# Substitutions in a minibinder against the Faecalicoccus abasic site processing protein

The starting design is a 69-residue minibinder that rests its first helix and second strand against the abasic site processing protein from Faecalicoccus.

Target sequence: MCGQFYVDEKDAKTLQKQSLLPSIPKGLIRPTDPAFTWIVSNQRIQGKIMRFGWQKQSLLINARSETILEKPSFRNTIYKNRCIVPCTCYYEWTKLKEKASYYLADQMLYMAGIYENDQFVILTTKANPSVNAIHNRMPLILDKKLCRAWLQDSSALISILQSIPPLLQSKQRQKQLSFF

Starting binder: MLIRLSGDLDDVLEEAQALYSSIDDDDIYELVIFYDEETGKAEVYIVFSEEEEEEAMREYRRRLRRRRR

Predicted starting complex, target first:
């Protein structure tokens, strides 16, 4: 389950310049927090601040890419309201209850999402070899080349839902912190 | 098996995610999050099947009715 991610100062400034928004949420982002997303509005890719977490009877924060087209909660939305959730890193918990961060060395992560009423969920997929030692799920992180198609091209939807995320780096091993 | 945690949203989600990772992943089906925007309180159920997910929905509704005092 992808429940926490982070946007650092440098990445927030990059997103601000790219989107022309007056400010970008930065730091730790948890369910119910505002976060930056890329959407399509008026046939243009635009930045929008939306709430992480989609309040129904329960609070939905993720959608499994393997079943998203079949789930009643999601199938009416995925064809119309796709987003990209950029971040510096996301977090996962080890079996020792320690927090690990996952990232790419030289770029942001681009997580696939869907939204309704300015509330979004992050898509998840099977963990690849860089993550699966810690957890069996990971965000559906898209290669940069796929982001425009995810936002704008419904004919690519199924192939993108089946895509395998890039191998990630993690930052916990070197410190052996009891704690963070 | 129906495991329930309750508390403030951020605290209970962090506890639930840590507990989720300490349990054998093959056995866990889903986390179900019930969040009350008025109080900031949440209940998180760790469920091991689709049937337990439905049971969590029913259990939460029963608990809401009982909290009228």

Helix 1 runs from target R30, P31 and T32 to target W93, and the following loop passes target N136 and R64. Strand 2 pairs with the target backbone through a hydrogen bond from binder I33 to target L59. All structures and effects on binding are computed judgments of a predicted interface, not measurements.

Each variant is built on the incumbent, the best design so far. Substitutions are always in the binder, and target residues are marked as such.

## Helix 1 and the following loop

S21F/Y29I/I33F/R61Q replaces residues that hydrogen-bond to target W93, R64, L59 and Q57, respectively. The variant is a far poorer predicted binder than the start. It cannot be placed reliably on the target, so crowding by the two phenylalanines is only a guess.

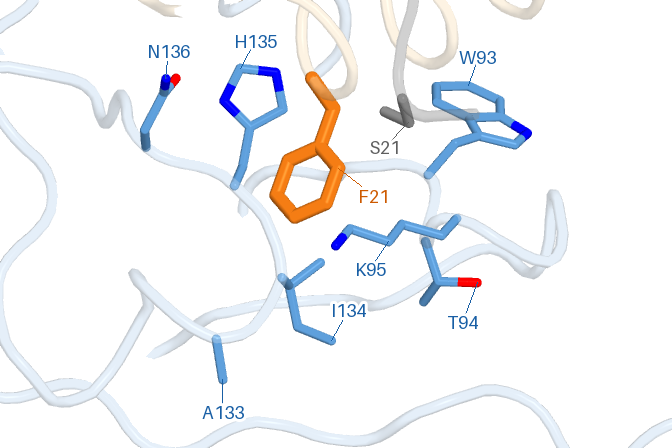
S21F near target W93 and H135, with the old side chain gray, the new one orange and target residues blue. Throughout, dashed lines are the polar contacts of just the one model drawn; some don't hold up in repeat predictions, and the text doesn't count them.

In E14I/F34I/R61P, the outgoing E14 lies against target W93, F34 against target Q57 and S58, and R61 bonds to target Q57. The combination is predicted to destabilize the complex. I14 still meets target W93, but both contacts with target Q57 disappear, and proline may also distort helix 2.

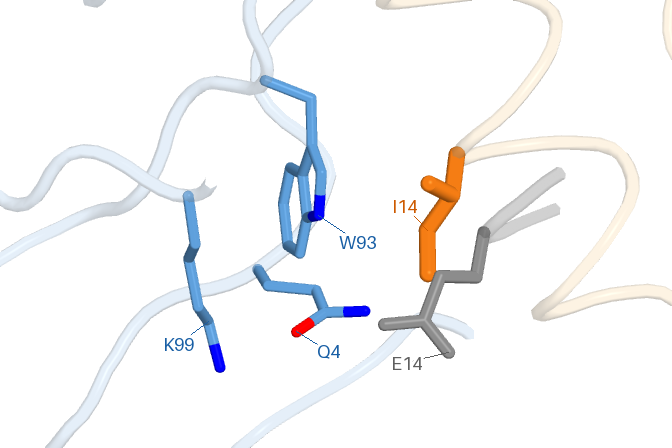
E14I beside target Q4, W93 and K99.

D10H/D25K/I28D alters a salt bridge to target R30, a hydrogen bond to target N136 and an isoleucine with no lasting partner. This is a better predicted binder and becomes the incumbent. H10 hydrogen-bonds to target R30 and the backbone of target P31, K25 touches target K95 while its backbone bonds to target N136, and D28 pairs with target R64. The added polar contacts plausibly help, though no substitution can be credited alone.

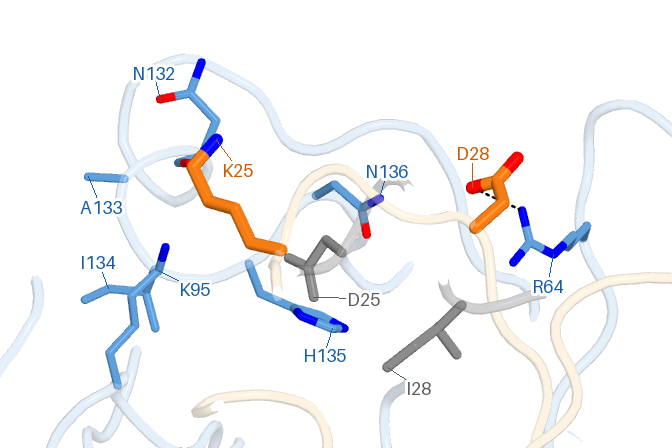
D25K and I28D near target R64, K95 and N136.

## Strand 2 and its neighbours

L9V/E30D/Y35R changes L9 and Y35, which both cover target T32 and L59, and E30, which pairs with target R64. The result is inferior by the score. D30 keeps the salt bridge, but V9 loses contact and R35 leaves target L59 and sits near target R51. Lost hydrophobic cover and repulsion between arginines are likely costs.

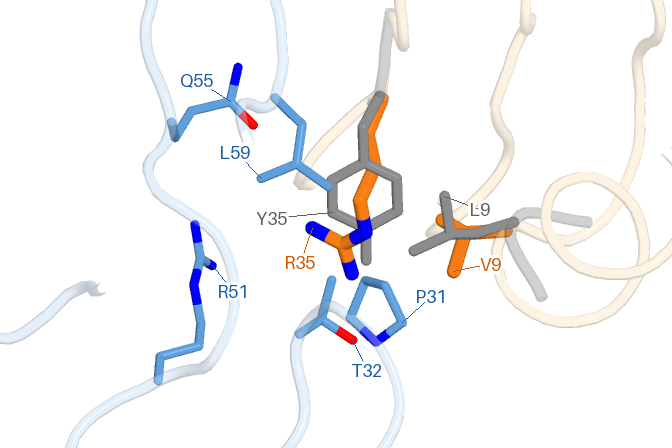
Y35R and L9V around target T32, R51 and L59.

S21A/K25Q/D26G/E37P involves S21 on target W93, K25 on target K95 and N136, the unengaged D26, and E37, paired with target R51. Predicted binding is essentially unchanged, and the incumbent stays. A21 still touches the tryptophan, while Q25 and P37 lose their partners, suggesting those loop contacts are dispensable.

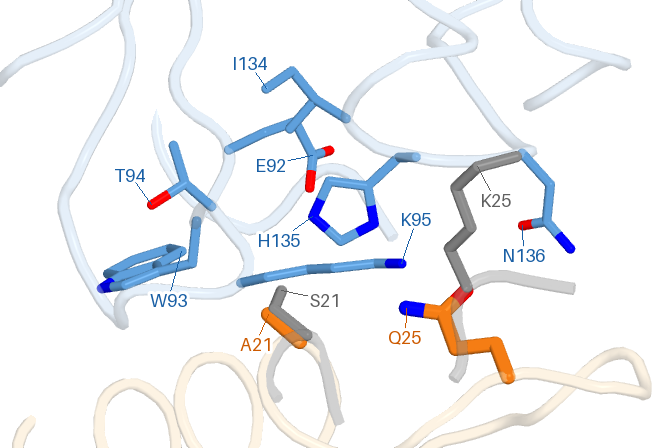
S21A and K25Q near target W93, K95 and N136.

L9Y/E14M/D26H/Y35F changes the pair on target T32 and L59, the free D26, and E14, which now bonds to target Q4 besides touching target W93. It is predicted to destabilize the complex severely. Neither Y9 nor F35 reaches target L59, M14 retains only the tryptophan contact, and H10 loses its bond to target P31. A bulky ring at position 9 may unseat this end of the helix.

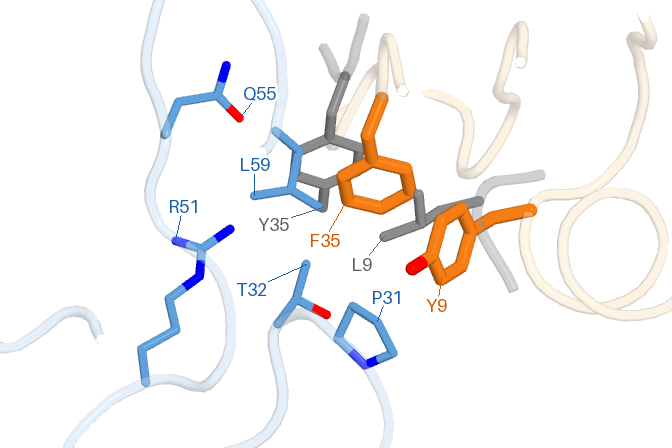
L9Y and Y35F around target P31, T32 and L59.

With D27N/E30W/R61Q, the original contacts are the E30 salt bridge to target R64 and glancing touches from D27 and R61 on target N136 and Q57. The variant is level by the score and is not kept. W30 only grazes the arginine, while the N27 backbone bonds to target N136, so the salt bridge appears either minor or compensated.

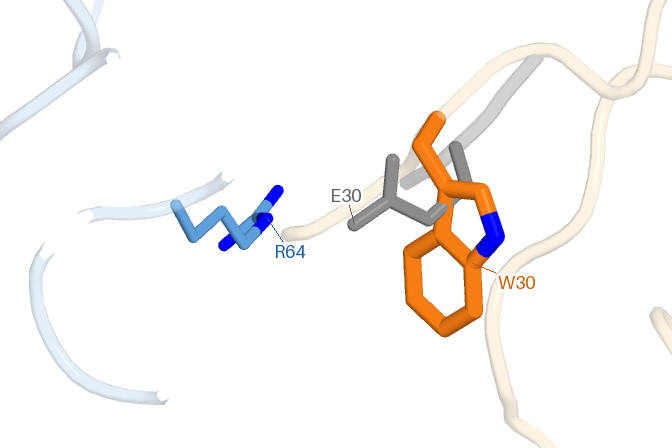
E30W beside target R64.

## The tryptophan patch and the start of helix 1

A18M/Y20V/S21A/F34Y changes A18 on target W93 and K97, Y20 on target H135, S21 on target W93, and F34 on target Q57 and S58. The set is predicted to stabilize the complex, and all four substitutions enter the incumbent. V20 loses contact, while the others keep their partners. Methionine may cover the tryptophan and the lysine's aliphatic stem more fully, but its contribution is not isolated.

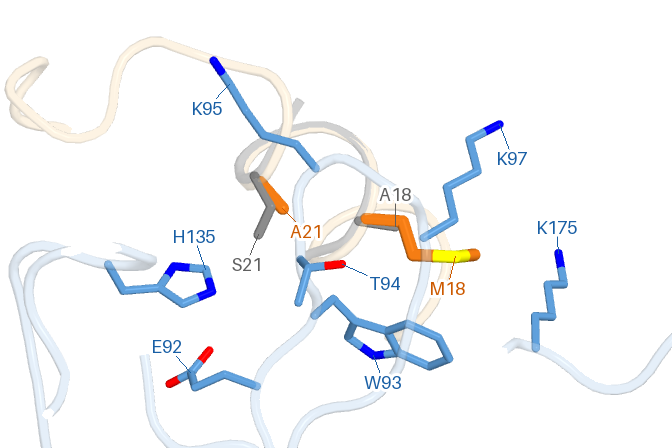
S21A and A18M near target W93, K95 and K97.

L9M/H10W/E30W/E50D affects L9 on target T32 and L59, H10 on target R30 and P31, E30 on target R64, and E50, which skims target K71. It is a poorer predicted binder than the new incumbent. M9 makes only faint contact, W10 gains target D33 but loses the hydrogen bond to target R30, and W30 disengages. Since E30W was tolerated earlier, positions 9 and 10 are the likelier causes.

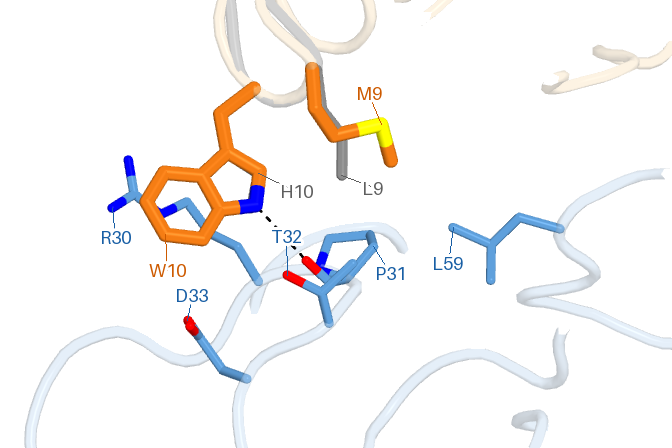
H10W and L9M near target R30, P31, D33 and L59.

## The rim of the interface

In V12A/D26S/E37P/R61E, V12 and D26 begin with little or no contact, E37 pairs with target R51 and R61 bonds to target Q57. Predicted stability holds steady, leaving the incumbent in place. The E37 salt bridge again goes without evident cost. E61 still bonds to target Q57, whose amide can both donate and accept hydrogen bonds.

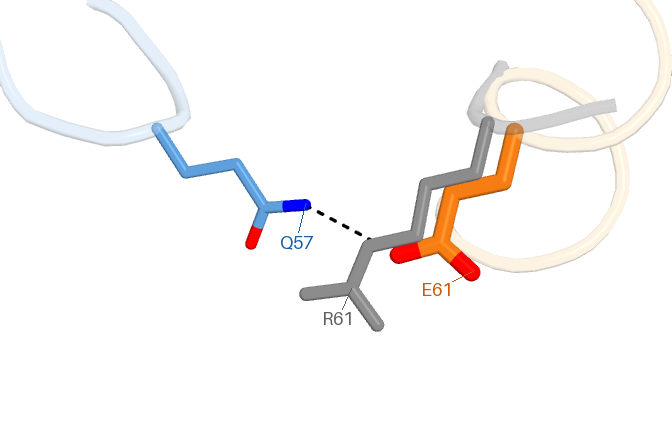
R61E beside target Q57.

R4Y/I23L/R62E replaces three residues with no persistent hold on the target. The variant scores about the same and is set aside. L23 merely brushes target K95, so the interface probably gains little.

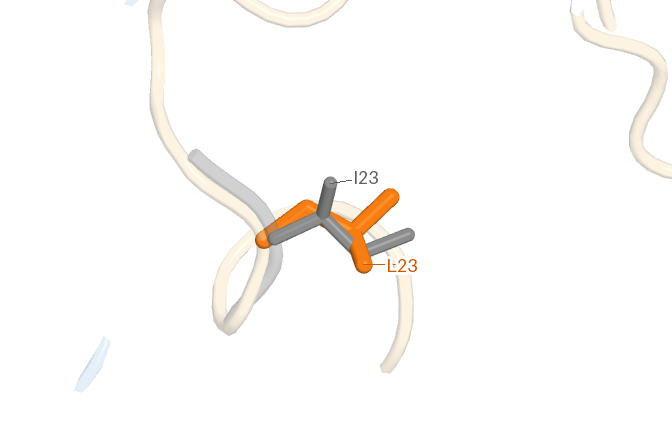
I23L, with no target residue near enough to draw.

## Where helix 1 and strand 2 meet the target

H10Q/D27Y/Y34S changes H10 on target R30 and P31, D27 at the edge of target N136, and Y34 on target Q57 and S58. By the score, it is inferior. Q10 keeps the bond to target P31 but loses the one to target R30, as W10 did, and S34 is out of contact. Either loss could account for the decline.

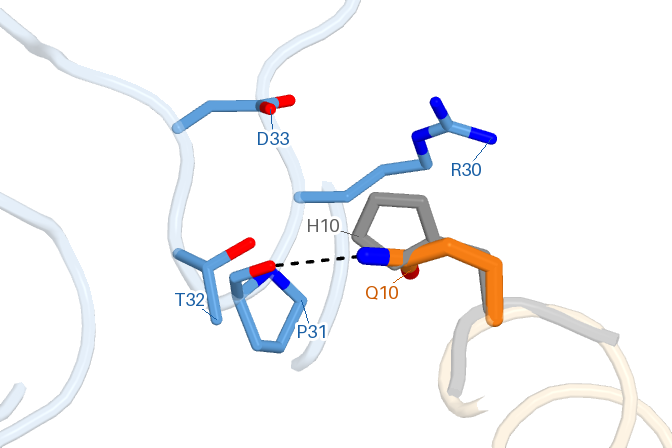
H10Q beside target R30 and P31.

S22D/I33Y/Y35M replaces S22, lightly touching target K95, I33 on target L59 and I61, and Y35 on target T32 and L59. A much poorer predicted binder results. D22 gains a salt bridge to target K97 and Y33 keeps the strand pairing and its partners, but M35 loses target L59. That loss, perhaps with an awkward aromatic fit at position 33, seems to outweigh the new ion pair.

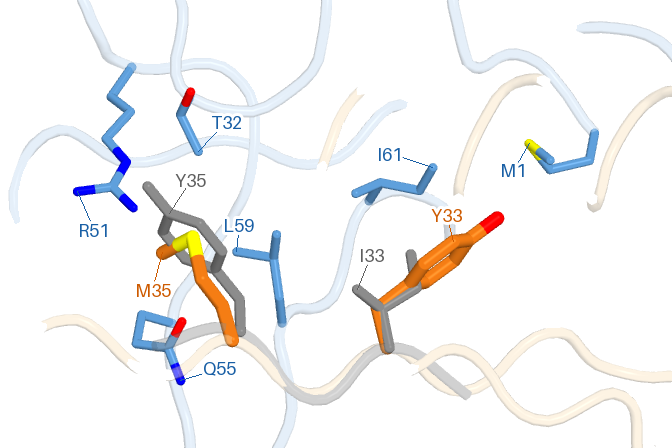
I33Y and Y35M near target T32, L59 and I61.

## The loop and its flanking helix

In L5F/K25Q/D26G/Y45F, only K25 starts firmly engaged, bonding to target N132 and N136. The predicted complex is about as stable as before, and nothing is adopted. Q25 disengages and D28 loses its salt bridge, though a new bond from the D27 backbone to target R64 may compensate.

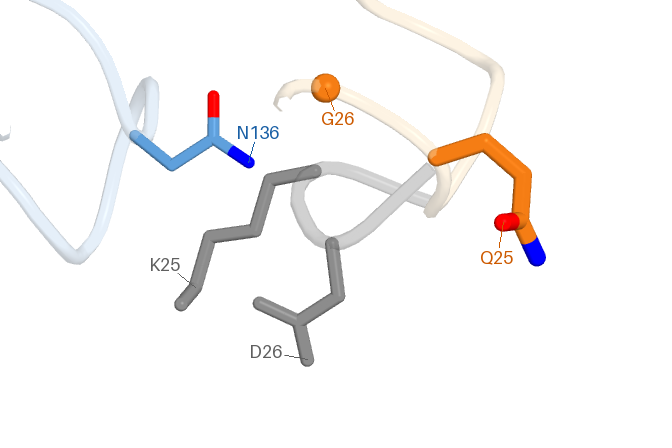
K25Q and D26G near target N136, with the old binder overlaid on the new pose.

L5F/L19E/K25Q/M57L changes the same lysine, two noncontacting leucines and M57, which rests on target Q57. This is a comparable predicted binder, so the incumbent stands. L57 keeps its partner and Q25 only skims target N136, again suggesting that the lysine's bonds add little.

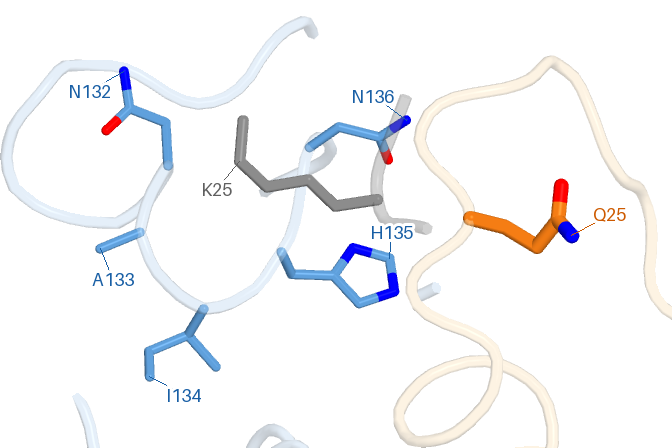
K25Q near target N132 and N136.

M18A/K25D/V47F replaces M18 on target W93 and K97, K25 on target N132 and N136, and the noncontacting V47. Together they are predicted to destabilize the complex. A18 loses target K97, D25 switches to a salt bridge with target K95, and F47 stays off the target. This fits a useful role for methionine, although the loop change or strain from F47 could contribute.

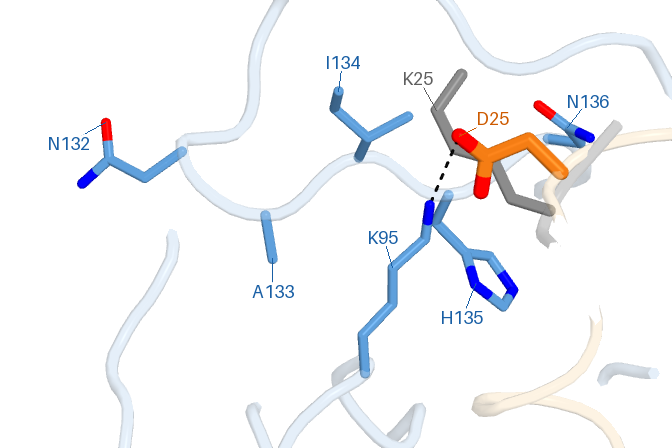
K25D near target K95, N132 and N136.

L9E/E14D/D28N alters L9 on target T32 and L59, E14 on target W93, and the D28 salt bridge to target R64. The variant is far inferior by the score. E9 hydrogen-bonds to target T32 but leaves target L59, D14 trades the tryptophan for target Q4 and R30, and N28 loses contact. The new polar bonds apparently cannot replace the lost packing and ion pair.

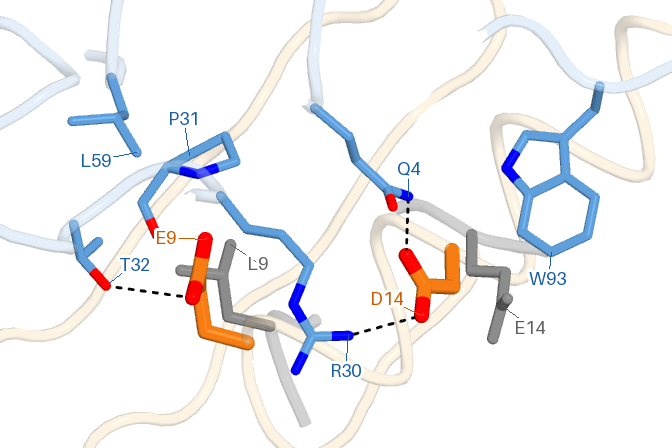
L9E and E14D among target Q4, R30, T32, L59 and W93.

## What the target wants

The best design carries D10H/A18M/Y20V/S21A/D25K/I28D/F34Y and is a far better predicted binder than the start.

Final binder: MLIRLSGDLHDVLEEAQMLVASIDKDDDYELVIYYDEETGKAEVYIVFSEEEEEEAMREYRRRLRRRRR

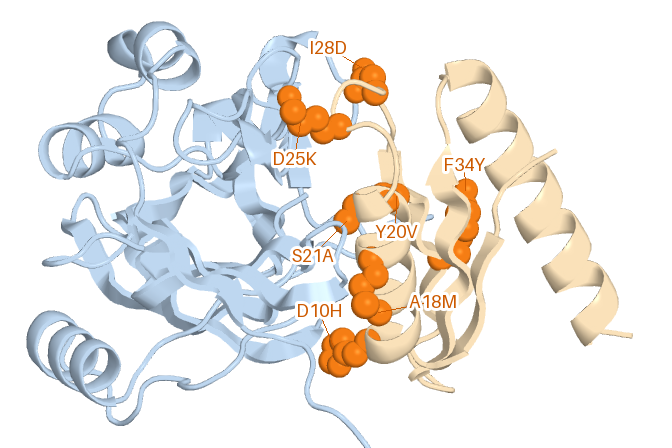
The final complex, with the target pale blue, the binder pale orange and side chains that differ from the start as orange spheres.

The predictions favor hydrophobic cover of target L59 by binder L9, I33 and Y35, with backbone pairing at position 33 and an aromatic ring at 34. Along helix 1, they favor histidine at 10, bonding to target R30 and P31, and E14, M18 and a small residue at 21 around target W93. An acid at 28 suits target R64, although that salt bridge can lapse without evident cost. Binder positions 25, 26, 30, 37 and 61 tolerate some change.

The predictions disfavor shrinking, enlarging or charging L9, replacing E14 or Y35, placing aromatics at 21 or 33, and putting proline in helix 2. Because substitutions always come in groups, these preferences are inferences, best supported where a pattern repeats: every variant that gives up the contact of L9 or Y35 with target L59 is a poorer predicted binder.